Reshaping an antibody interface on a GIY-YIG nuclease family protein

A phenylalanine at the end of a β-strand sits amid heavy-chain loops in the starting model of this complex. It belongs to the target, a GIY-YIG nuclease family protein from Bacteroidota, and the binder is an antibody Fv. All structures are computed, and each change in binding is a model's estimate rather than a measurement.

Target: MYFAYVIQCINFPDYFYKGHCENLEVRLKQHNSLKTKSNKHYAPFRIVYFEPFDTRDQAILKEKYWKTGAGRRYLQKILITVP

Starting design: VH: EVKLEESGGGLVQPGGSMKLSCAASGFDFKKSHMDWVRQSPEKGLEWVAEIYIIGGKIAIHYAESVKGRFTVSRDDSKSSVYLQMNSLRAEDTGIYYCSGGMFDYWGQGTLVTVSA VL: QVVLTQSPGIMSASPGEKVTITCSASSSVFLMYWFQQKPGTSPKLWIYSTDILASGVPARFRGSGSGTSYSLTISRMEAEDAATYYCQQALSYPYTFGGGTKLEIK

Computed backbone of the complex, before any changes:
């Protein structure tokens, strides 16, 4: 079981990071432990969305989609923030 | 606007077969996990099956209670998902919903009654 | 499989009362989803990702929780809020729903 996921910075709620992993708990702890080079200045994070996949490559493909303009629009429709 | 419309439900005898259809529109069907969920007074809401396509490959998962008896499929050219139900049992009775976008969208449901 | 236990099964509330419905998971699920269902209609996504209100959901609703303990709160009950509410997890197969909480207006 693999996941494509979206995390949100708690202190900067407009900042989102998109990734993939095999274990959501382990990966979130990595993001929050300041050991992730791309995100260390924005911890702590929370998981706000994920989708499951059978293979790592499938999760990578979904992550890549979410990093496109169309994928961002799809996520914005799902992650609507009411005021 | 998003629409999901189930069809094909009805009355069937135990051991019989039935095929449900779900026509989808108004969202990115090809990028979506598509699920079947059923509802009965006895069991409440029960997930039945999931199908998705990514990287040109189909992935399918079933609830244990229906594995080997039910087959989910999809036709992307028709934006449709199907549920072939075989060897039906009384406990399969319920309203069958088609759902998309990881349960964001639901159809109106179609009633399946399995009774002698 | 992850078992979701909702409490209470049935409750009544007068207009203006605070309502809290709980959902307990047998193991950690990271995100909880809530659905509202009225008789004769399909479930509607009401709160997704634990605390994000779906489009058109009144601001009096709030979702909260983490790990194995989640809740749906209505700050002030309104007659239109009478419905059955279901929690749901999609972390692992099989995806599972809670047994529902029927909320009635007094």
């Amino acid at each position: 079981m693999y996941f494509a996921y979206v995390i949100q910075c708690i202190n900067f709620p407009d900042y989102f990071y998109k990734g993939h992993c095999e274990n959501l708990e382990v990966r979130l702890k990595q993001h929050n432990s300041l050991k992730t080079k791309s995100n260390k200045h924005y911890a702590p994070f929370r998981i706000v969305y994920f989708e499951p996949f059978d293979t790592r490559d499938q999760a990578i493909l979904k992550e890549k989609y979410w990093k496109t303009g169309a994928g961002r629009r799809y996520l914005q429709k799902i992650l609507i923030t009411v005021p | 606007e998003v629409k999901l419309e189930e069809s094909g439900g009805g009355l069937v005898q135990p051991g019989g077969s039935m095929k449900l259809s779900c026509a989808a529109s108004g969202f990115d069907f090809k990028k979506s996990h598509m699920d079947w969920v059923r509802q009965s007074p006895e069991k409440g809401l029960e997930w039945v099956a999931e199908i998705y396509i990514i990287g040109g490959k189909i992935a399918i998962h079933y609830a244990e209670s229906v594995k080997g008896r039910f087959t989910v499929s999809r036709d992307d050219s028709k934006s449709s998902v199907y549920l072939q139900m075989n060897s039906l049992r009384a406990e399969d009775t319920g309203i069958y919903y088609c759902s998309g976008g990881m349960f964001d969208y639901w159809g109106q449901g179609t009633l399946v009654t399995v009774s002698a | 499989q992850v078992v979701l236990t909702q409490s209470p099964g049935i409750m009544s509330a007068s207009p203006g009362e605070k309502v809290t419905i709980t959902c307990s998971a047998s193991s950690s699920v990271f995100l909880m989803y809530w659905f509202q269902q009225k008789p004769g209609t399909s479930p509607k996504l009401w709160i997704y990702s634990t605390d994000i209100l779906a489009s058109g959901v009144p601001a009096r609703f709030r979702g909260s929780g983490s790990g194995t303990s989640y809740s749906l709160t209505i700050s002030r009950m309104e007659a239109e809020d009478a419905a059955t509410y279901y929690c749901q997890q999609a972390l692992s197969y099989p995806y599972t729903f809670g047994g529902g909480t029927k909320l009635e207006i007094k």

HC and LC denote the binder's heavy and light chains, each numbered sequentially rather than by an antibody convention. The starting design is the first lead.

Round 1. With HC K31W, HC Y52L and LC S49Y, we'd expect binding to be far weaker than the current lead's. No reliable pose emerges. In the lead, HC K31 (CDR-H1) contacts target K62 and Y65, HC Y52 (CDR-H2) hydrogen-bonds to target Q58 and the D54 backbone, and LC S49 (CDR-L2) bonds to the target V48 backbone. Leucine cannot make tyrosine's bonds, and the new rings may crowd their sites.

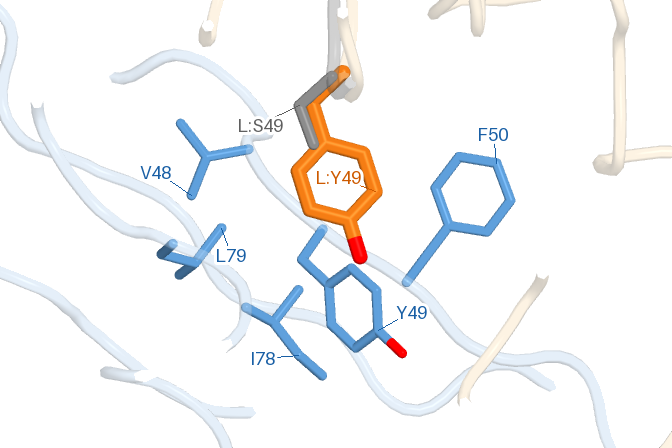
LC S49Y overlaid on the lead's pose near target V48, Y49 and F50, with the old side chain gray, the new one orange and target residues blue. Throughout, dashed lines are the polar contacts of just the one model drawn; the description keeps to bonds found in a majority of the models.

Round 2. The variant with HC D28T, HC G101N and LC F30L is predicted to bind far less tightly. Its placement is uncertain. HC D28 (CDR-H1) normally hydrogen-bonds to target Y65, and LC F30 (CDR-L1) covers target L24, E25 and I47. HC G101 (CDR-H3) grazes target Y49 and Y74, and asparagine there could alter the loop's shape.

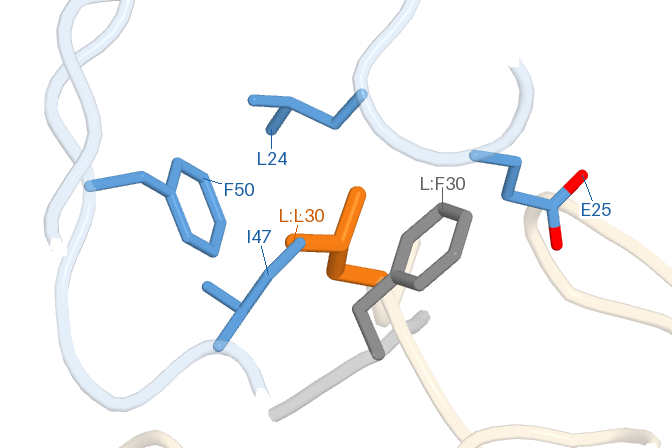
LC F30L beside target L24, E25 and I47.

Round 3. The LC D51Y, L91I and Y95F variant shows much poorer predicted binding. The model cannot place it confidently. Tyrosine gives up the salt bridge from LC D51 (CDR-L2) to target R46, a plausible cost. The CDR-L3 changes are milder, affecting LC L91, which rests on target F3 and F50, and LC Y95, which only brushes target P52.

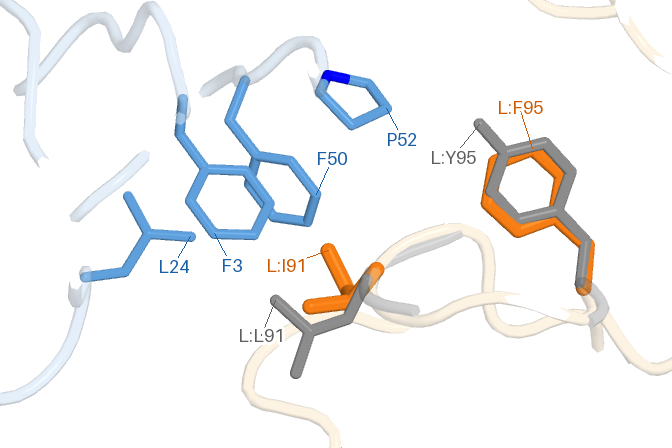
LC L91I and Y95F overlaid on the lead's pose near target F3, F50 and P52.

Round 4. Should the binder carry HC H33R, LC D51S and LC I52F, its predicted affinity will fall sharply. No dependable complex results. HC H33 (CDR-H1) lies against target F53 and bonds to the P52 backbone, a fit that a long, flexible arginine may not reproduce. The salt bridge to target R46 is again forfeited, while LC I52 (CDR-L2) had scarcely reached target L79.

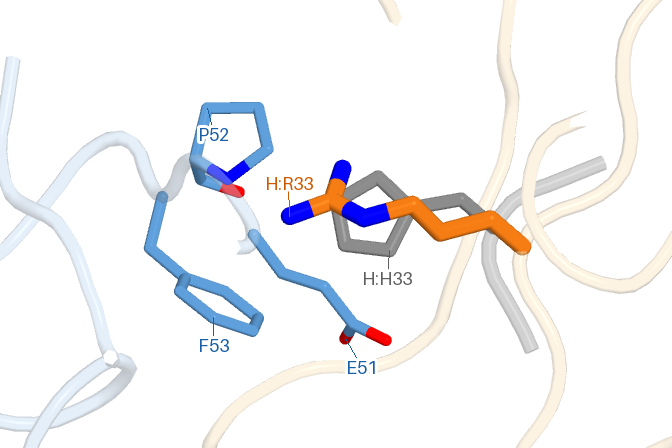
HC H33R overlaid on the lead's pose near target E51, P52 and F53.

Round 5. For LC A54V, Y93Q and Y95G, we'd expect much weaker binding. The pose becomes uncertain, which the old contacts hardly explain. LC A54, by CDR-L2, has no steady partner, LC Y93 (CDR-L3) rests on target M1, and LC Y95 is marginal. Glycine may loosen CDR-L3 itself.

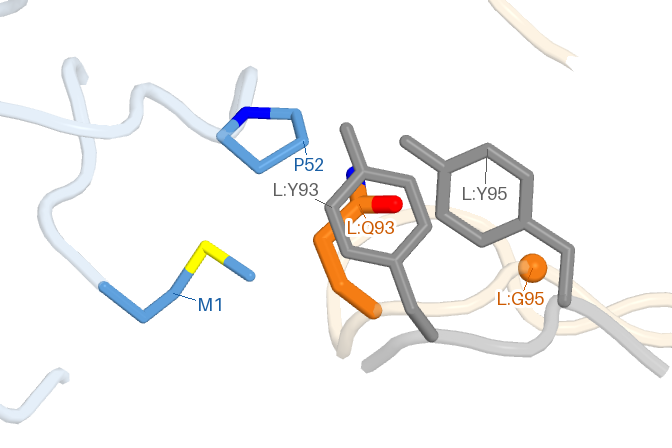
LC Y93Q and Y95G overlaid on the lead's pose near target M1 and P52.

Round 6. The HC K31H, LC F30L and LC Y93R variant is predicted to bind more tightly, and it becomes the current lead. LC R93 keeps the contact with target M1 and adds a salt bridge to target D54, the likeliest source of the gain. HC H31 preserves lysine's packing on target Y65 and backbone bond to K62. LC L30 holds target L24 and E25 but releases I47, so this substitution, shared with round 2, can be tolerated. Elsewhere, the HC G26 backbone gains a bond to target K77.

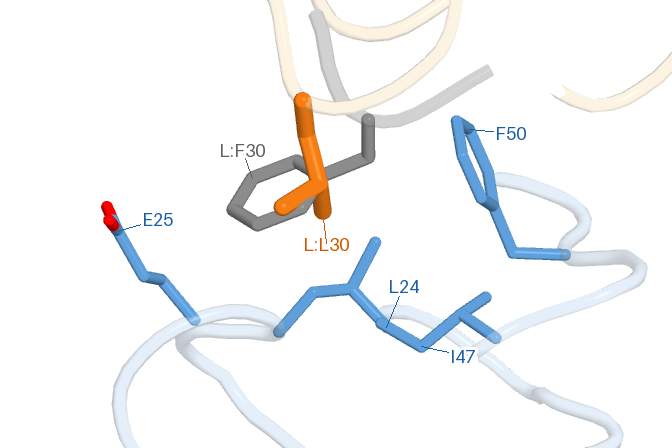
LC F30L with target L24, E25, I47 and F50.

Round 7. The HC I54L, G55F and Y105N variant shows far poorer modelled binding. It lacks a trustworthy pose. HC I54 (CDR-H2) nestles among target F53, Q58, L61 and K62, and a ring replacing neighboring HC G55, which skims L61, may disturb that fit. Asparagine is probably too short to replace HC Y105 (CDR-H3), which packs on target I78 and bonds to the K77 and I78 backbone.

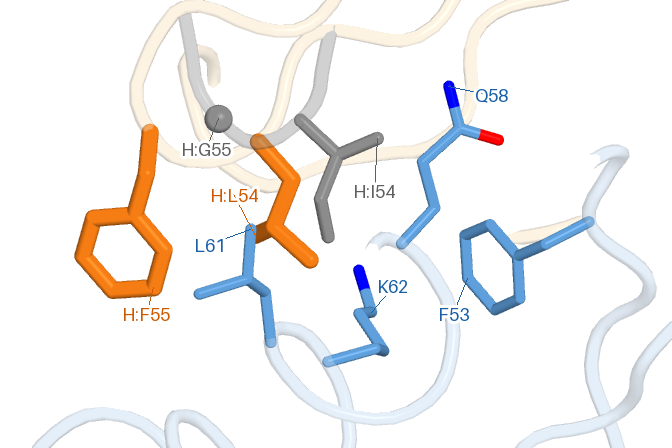
HC I54L and G55F beside target F53, Q58, L61 and K62.

Round 8. With HC G26A, S32Y and G55K, predicted affinity drops steeply. The model finds no convincing arrangement. In CDR-H1, HC G26 bonds to target K77 and the small HC S32 sits against target Y74, where tyrosine may not fit. Replacing the two glycines could also restrict the loop backbones.

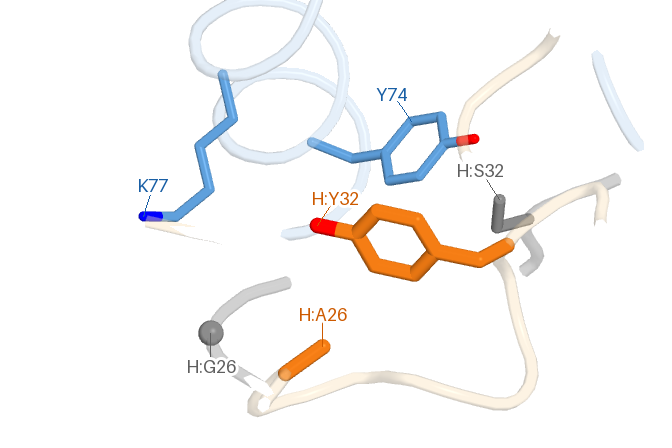
HC S32Y and G26A overlaid on the lead's pose near target Y74 and K77.

Round 9. For LC L30W, Y48L and R93D, we'd expect binding far below the current lead's. No pose is secure. Aspartate puts a negative charge where LC R93 paired with target D54, suggesting repulsion. Tryptophan also adds bulk by target L24 and E25, and leucine shortens the framework residue LC Y48, which lay on target L79.

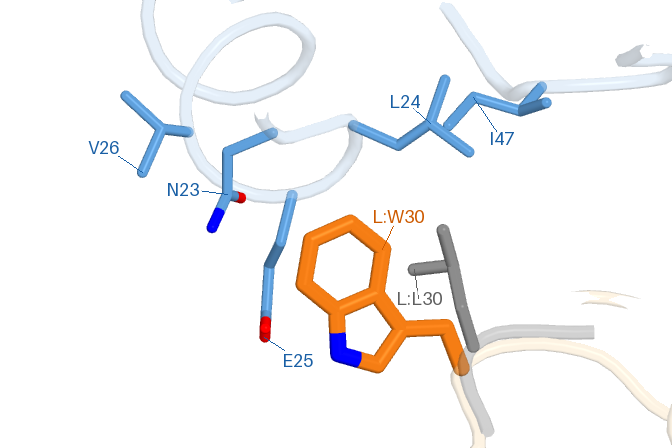
LC L30W overlaid on the lead's pose near target L24, E25 and I47.

Round 10. The HC H31Y, H33W and I54D variant is expected to bind much less tightly. Its orientation is unresolved. Larger rings replace the histidines facing target Y65 and F53. Aspartate also brings a charge into HC I54's niche beside target F53 and L61, where shedding water would probably be costly.

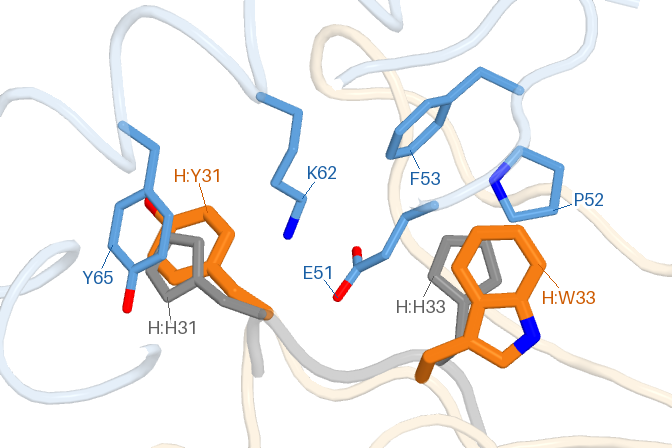
HC H33W and H31Y overlaid on the lead's pose near target P52, F53, K62 and Y65.

Round 11. The HC H31N, HC H33F and LC R93Y variant shows much poorer computed binding. It cannot be positioned reliably. Phenylalanine lacks the polar ring atoms with which HC H33 can bond to the target P52 backbone, and asparagine offers target Y65 less surface. Restoring LC Y93 surrenders the salt bridge to target D54, although the starting design had a pose without it.

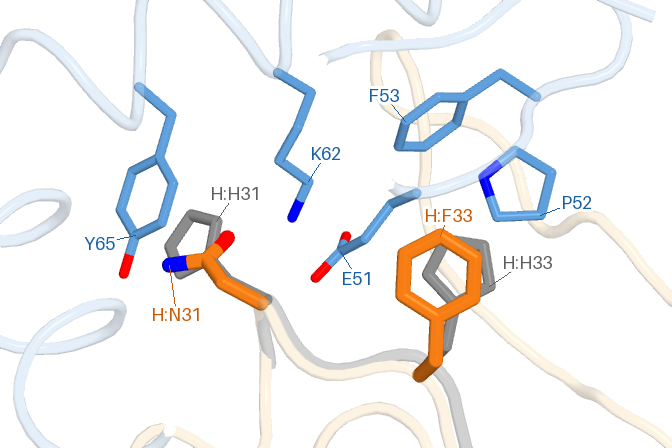
HC H33F and H31N overlaid on the lead's pose near target P52, F53, K62 and Y65.

Round 12. Should the binder carry HC S32F, Y52G and G101I, its predicted affinity will fall greatly. Again no firm pose appears. Glycine strips away HC Y52's packing on target F53 and its bonds to D54 and Q58. The other substitutions both add bulk near target Y74.

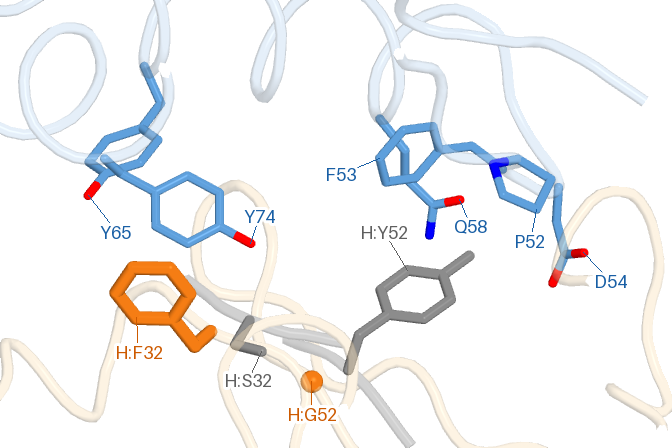
HC Y52G and S32F beside target F53, D54, Q58 and Y74.

Round 13. With HC D28M, LC Y48L and LC A90L, we'd expect stronger binding, and this variant becomes the current lead. LC L90 (CDR-L3) packs against target F50, which alanine hardly reached, plausibly filling a hydrophobic gap. LC I52 gains contact with target V82, and the LC L53 backbone bonds to target T81. These gains apparently outweigh the losses: HC M28 only grazes target Y65, LC L48 leaves target L79, and HC G26, S32 and M102 release target K77, Y74 and Y49, respectively.

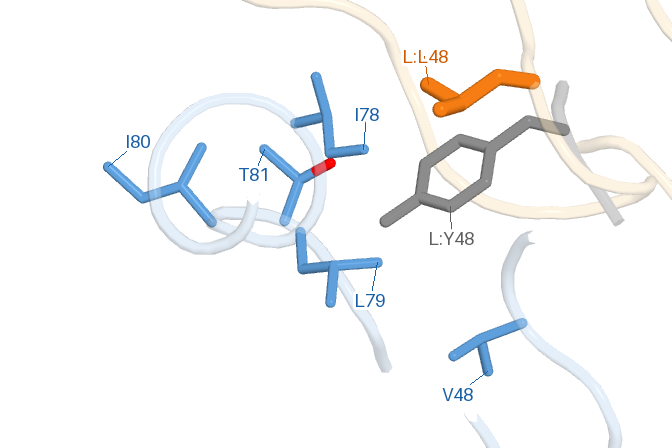
LC Y48L beside target I78, L79, I80 and T81.

Round 14. The HC H33W, LC S28R and LC S49V variant is predicted to bind far less tightly. LC R28 (CDR-L1) does gain a salt bridge to target E25, and CDR-H1 adds contacts with target Y74. However, HC W33 and LC V49 keep their packing while losing the bonds to the target P52 and V48 backbone. HC Y52 also loses its bonds to target D54 and Q58, as does LC L53 to target T81. Extra contact seems a poor exchange for these hydrogen bonds.

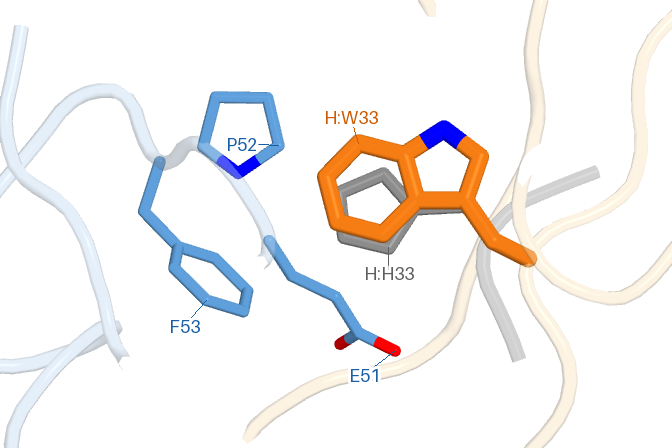
HC H33W against target E51, P52 and F53.

Round 15. The LC L30M, L31D and S49D variant shows much poorer predicted binding. No credible pose is found. Methionine is a modest change beside target L24 and E25. The aspartates are more suspect, since LC L31 (CDR-L1) covers nonpolar target I47 and F50, and a carboxylate cannot donate a hydrogen bond to the target V48 backbone as serine can.

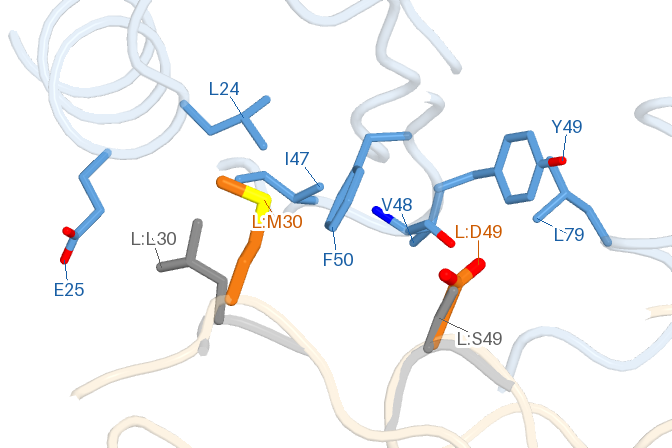
LC S49D and L30M overlaid on the lead's pose near target L24, E25 and V48.

Round 16. With HC M28D, HC D104Q and LC L48Y, predicted affinity rises, giving a new current lead. Two substitutions are reversions: HC D28 again bonds to target Y65 and touches Y74, and LC Y48 returns to target L79. The HC G26, S32 and M102 contacts recover, while those with target T81 and V82 lapse, as does LC L91's with target F3. HC Q104 (CDR-H3), like aspartate, merely brushes target I78, so contacts reveal no role for it. The reversions suggest that LC A90L drove the gain in round 13, though it is never tested alone.

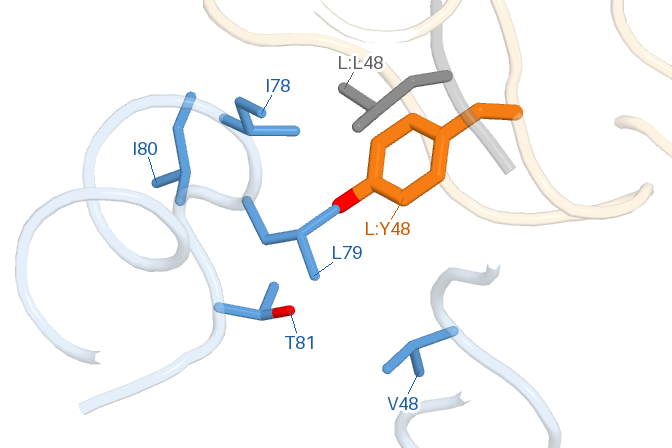
LC L48Y beside target I78, L79, I80 and T81.

Round 17. For HC G26F, HC G101H and LC L30N, we'd expect weaker binding than the current lead's. HC H101 bonds to target Y74 and packs on Y74 and I78, while HC F27 and LC L91 also gain contacts. Yet HC F26 loses the bond to target K77, HC S32 leaves target Y74, and polar LC N30 keeps target E25 but abandons L24. These losses probably dominate.

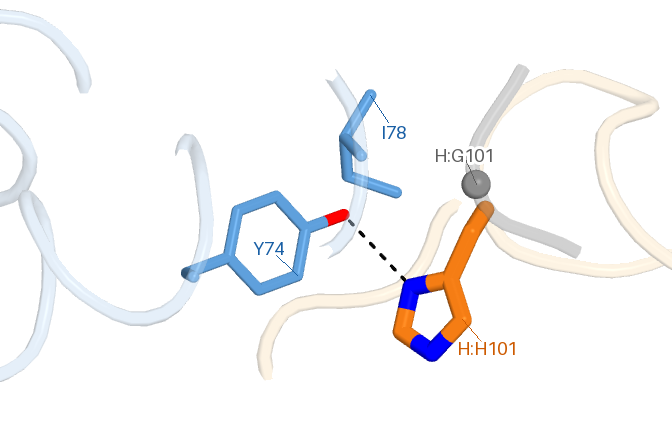
HC G101H beside target Y74 and I78.

The best design is the round 16 lead, predicted to bind far better than the start and modelled with a confident interface. It carries HC K31H and D104Q, with LC F30L, A90L and Y93R.

Final design: VH: EVKLEESGGGLVQPGGSMKLSCAASGFDFKHSHMDWVRQSPEKGLEWVAEIYIIGGKIAIHYAESVKGRFTVSRDDSKSSVYLQMNSLRAEDTGIYYCSGGMFQYWGQGTLVTVSA VL: QVVLTQSPGIMSASPGEKVTITCSASSSVLLMYWFQQKPGTSPKLWIYSTDILASGVPARFRGSGSGTSYSLTISRMEAEDAATYYCQQLLSRPYTFGGGTKLEIK

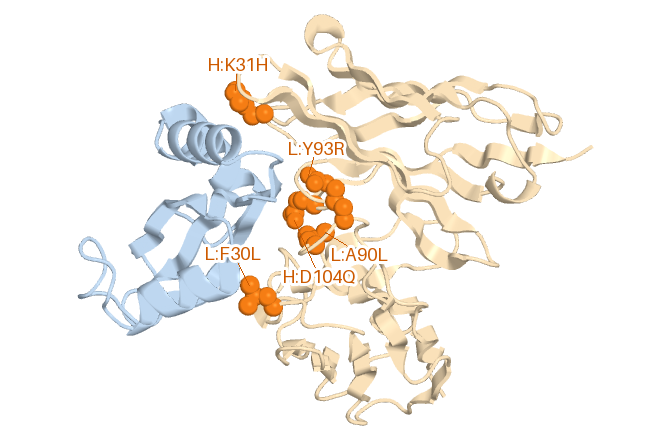
The final complex, with the target pale blue, the binder pale orange and side chains that differ from the start as orange spheres.

The predictions favor a binder that surrounds target F53 with a histidine at HC 33, a hydrogen-bonding tyrosine at HC 52 and a hydrophobic isoleucine at HC 54. Along the target's helices, they favor HC D28 and H31 at Y65, small HC G26 and S32 at K77 and Y74, and LC Y48 at L79. Leucines at LC 30, 31 and 90 suit the nonpolar surface of target L24, I47 and F50. LC S49 supplies a hydrogen bond to the target V48 backbone, while LC D51 and R93 complement the charges of target R46 and D54.

Because substitutions always come in groups, each preference is an inference. The models argue against charges on hydrophobic patches, an acid facing target D54, bulk at HC 26, 32 or 55, and trading hydrogen bonds to the target's backbone for packing alone.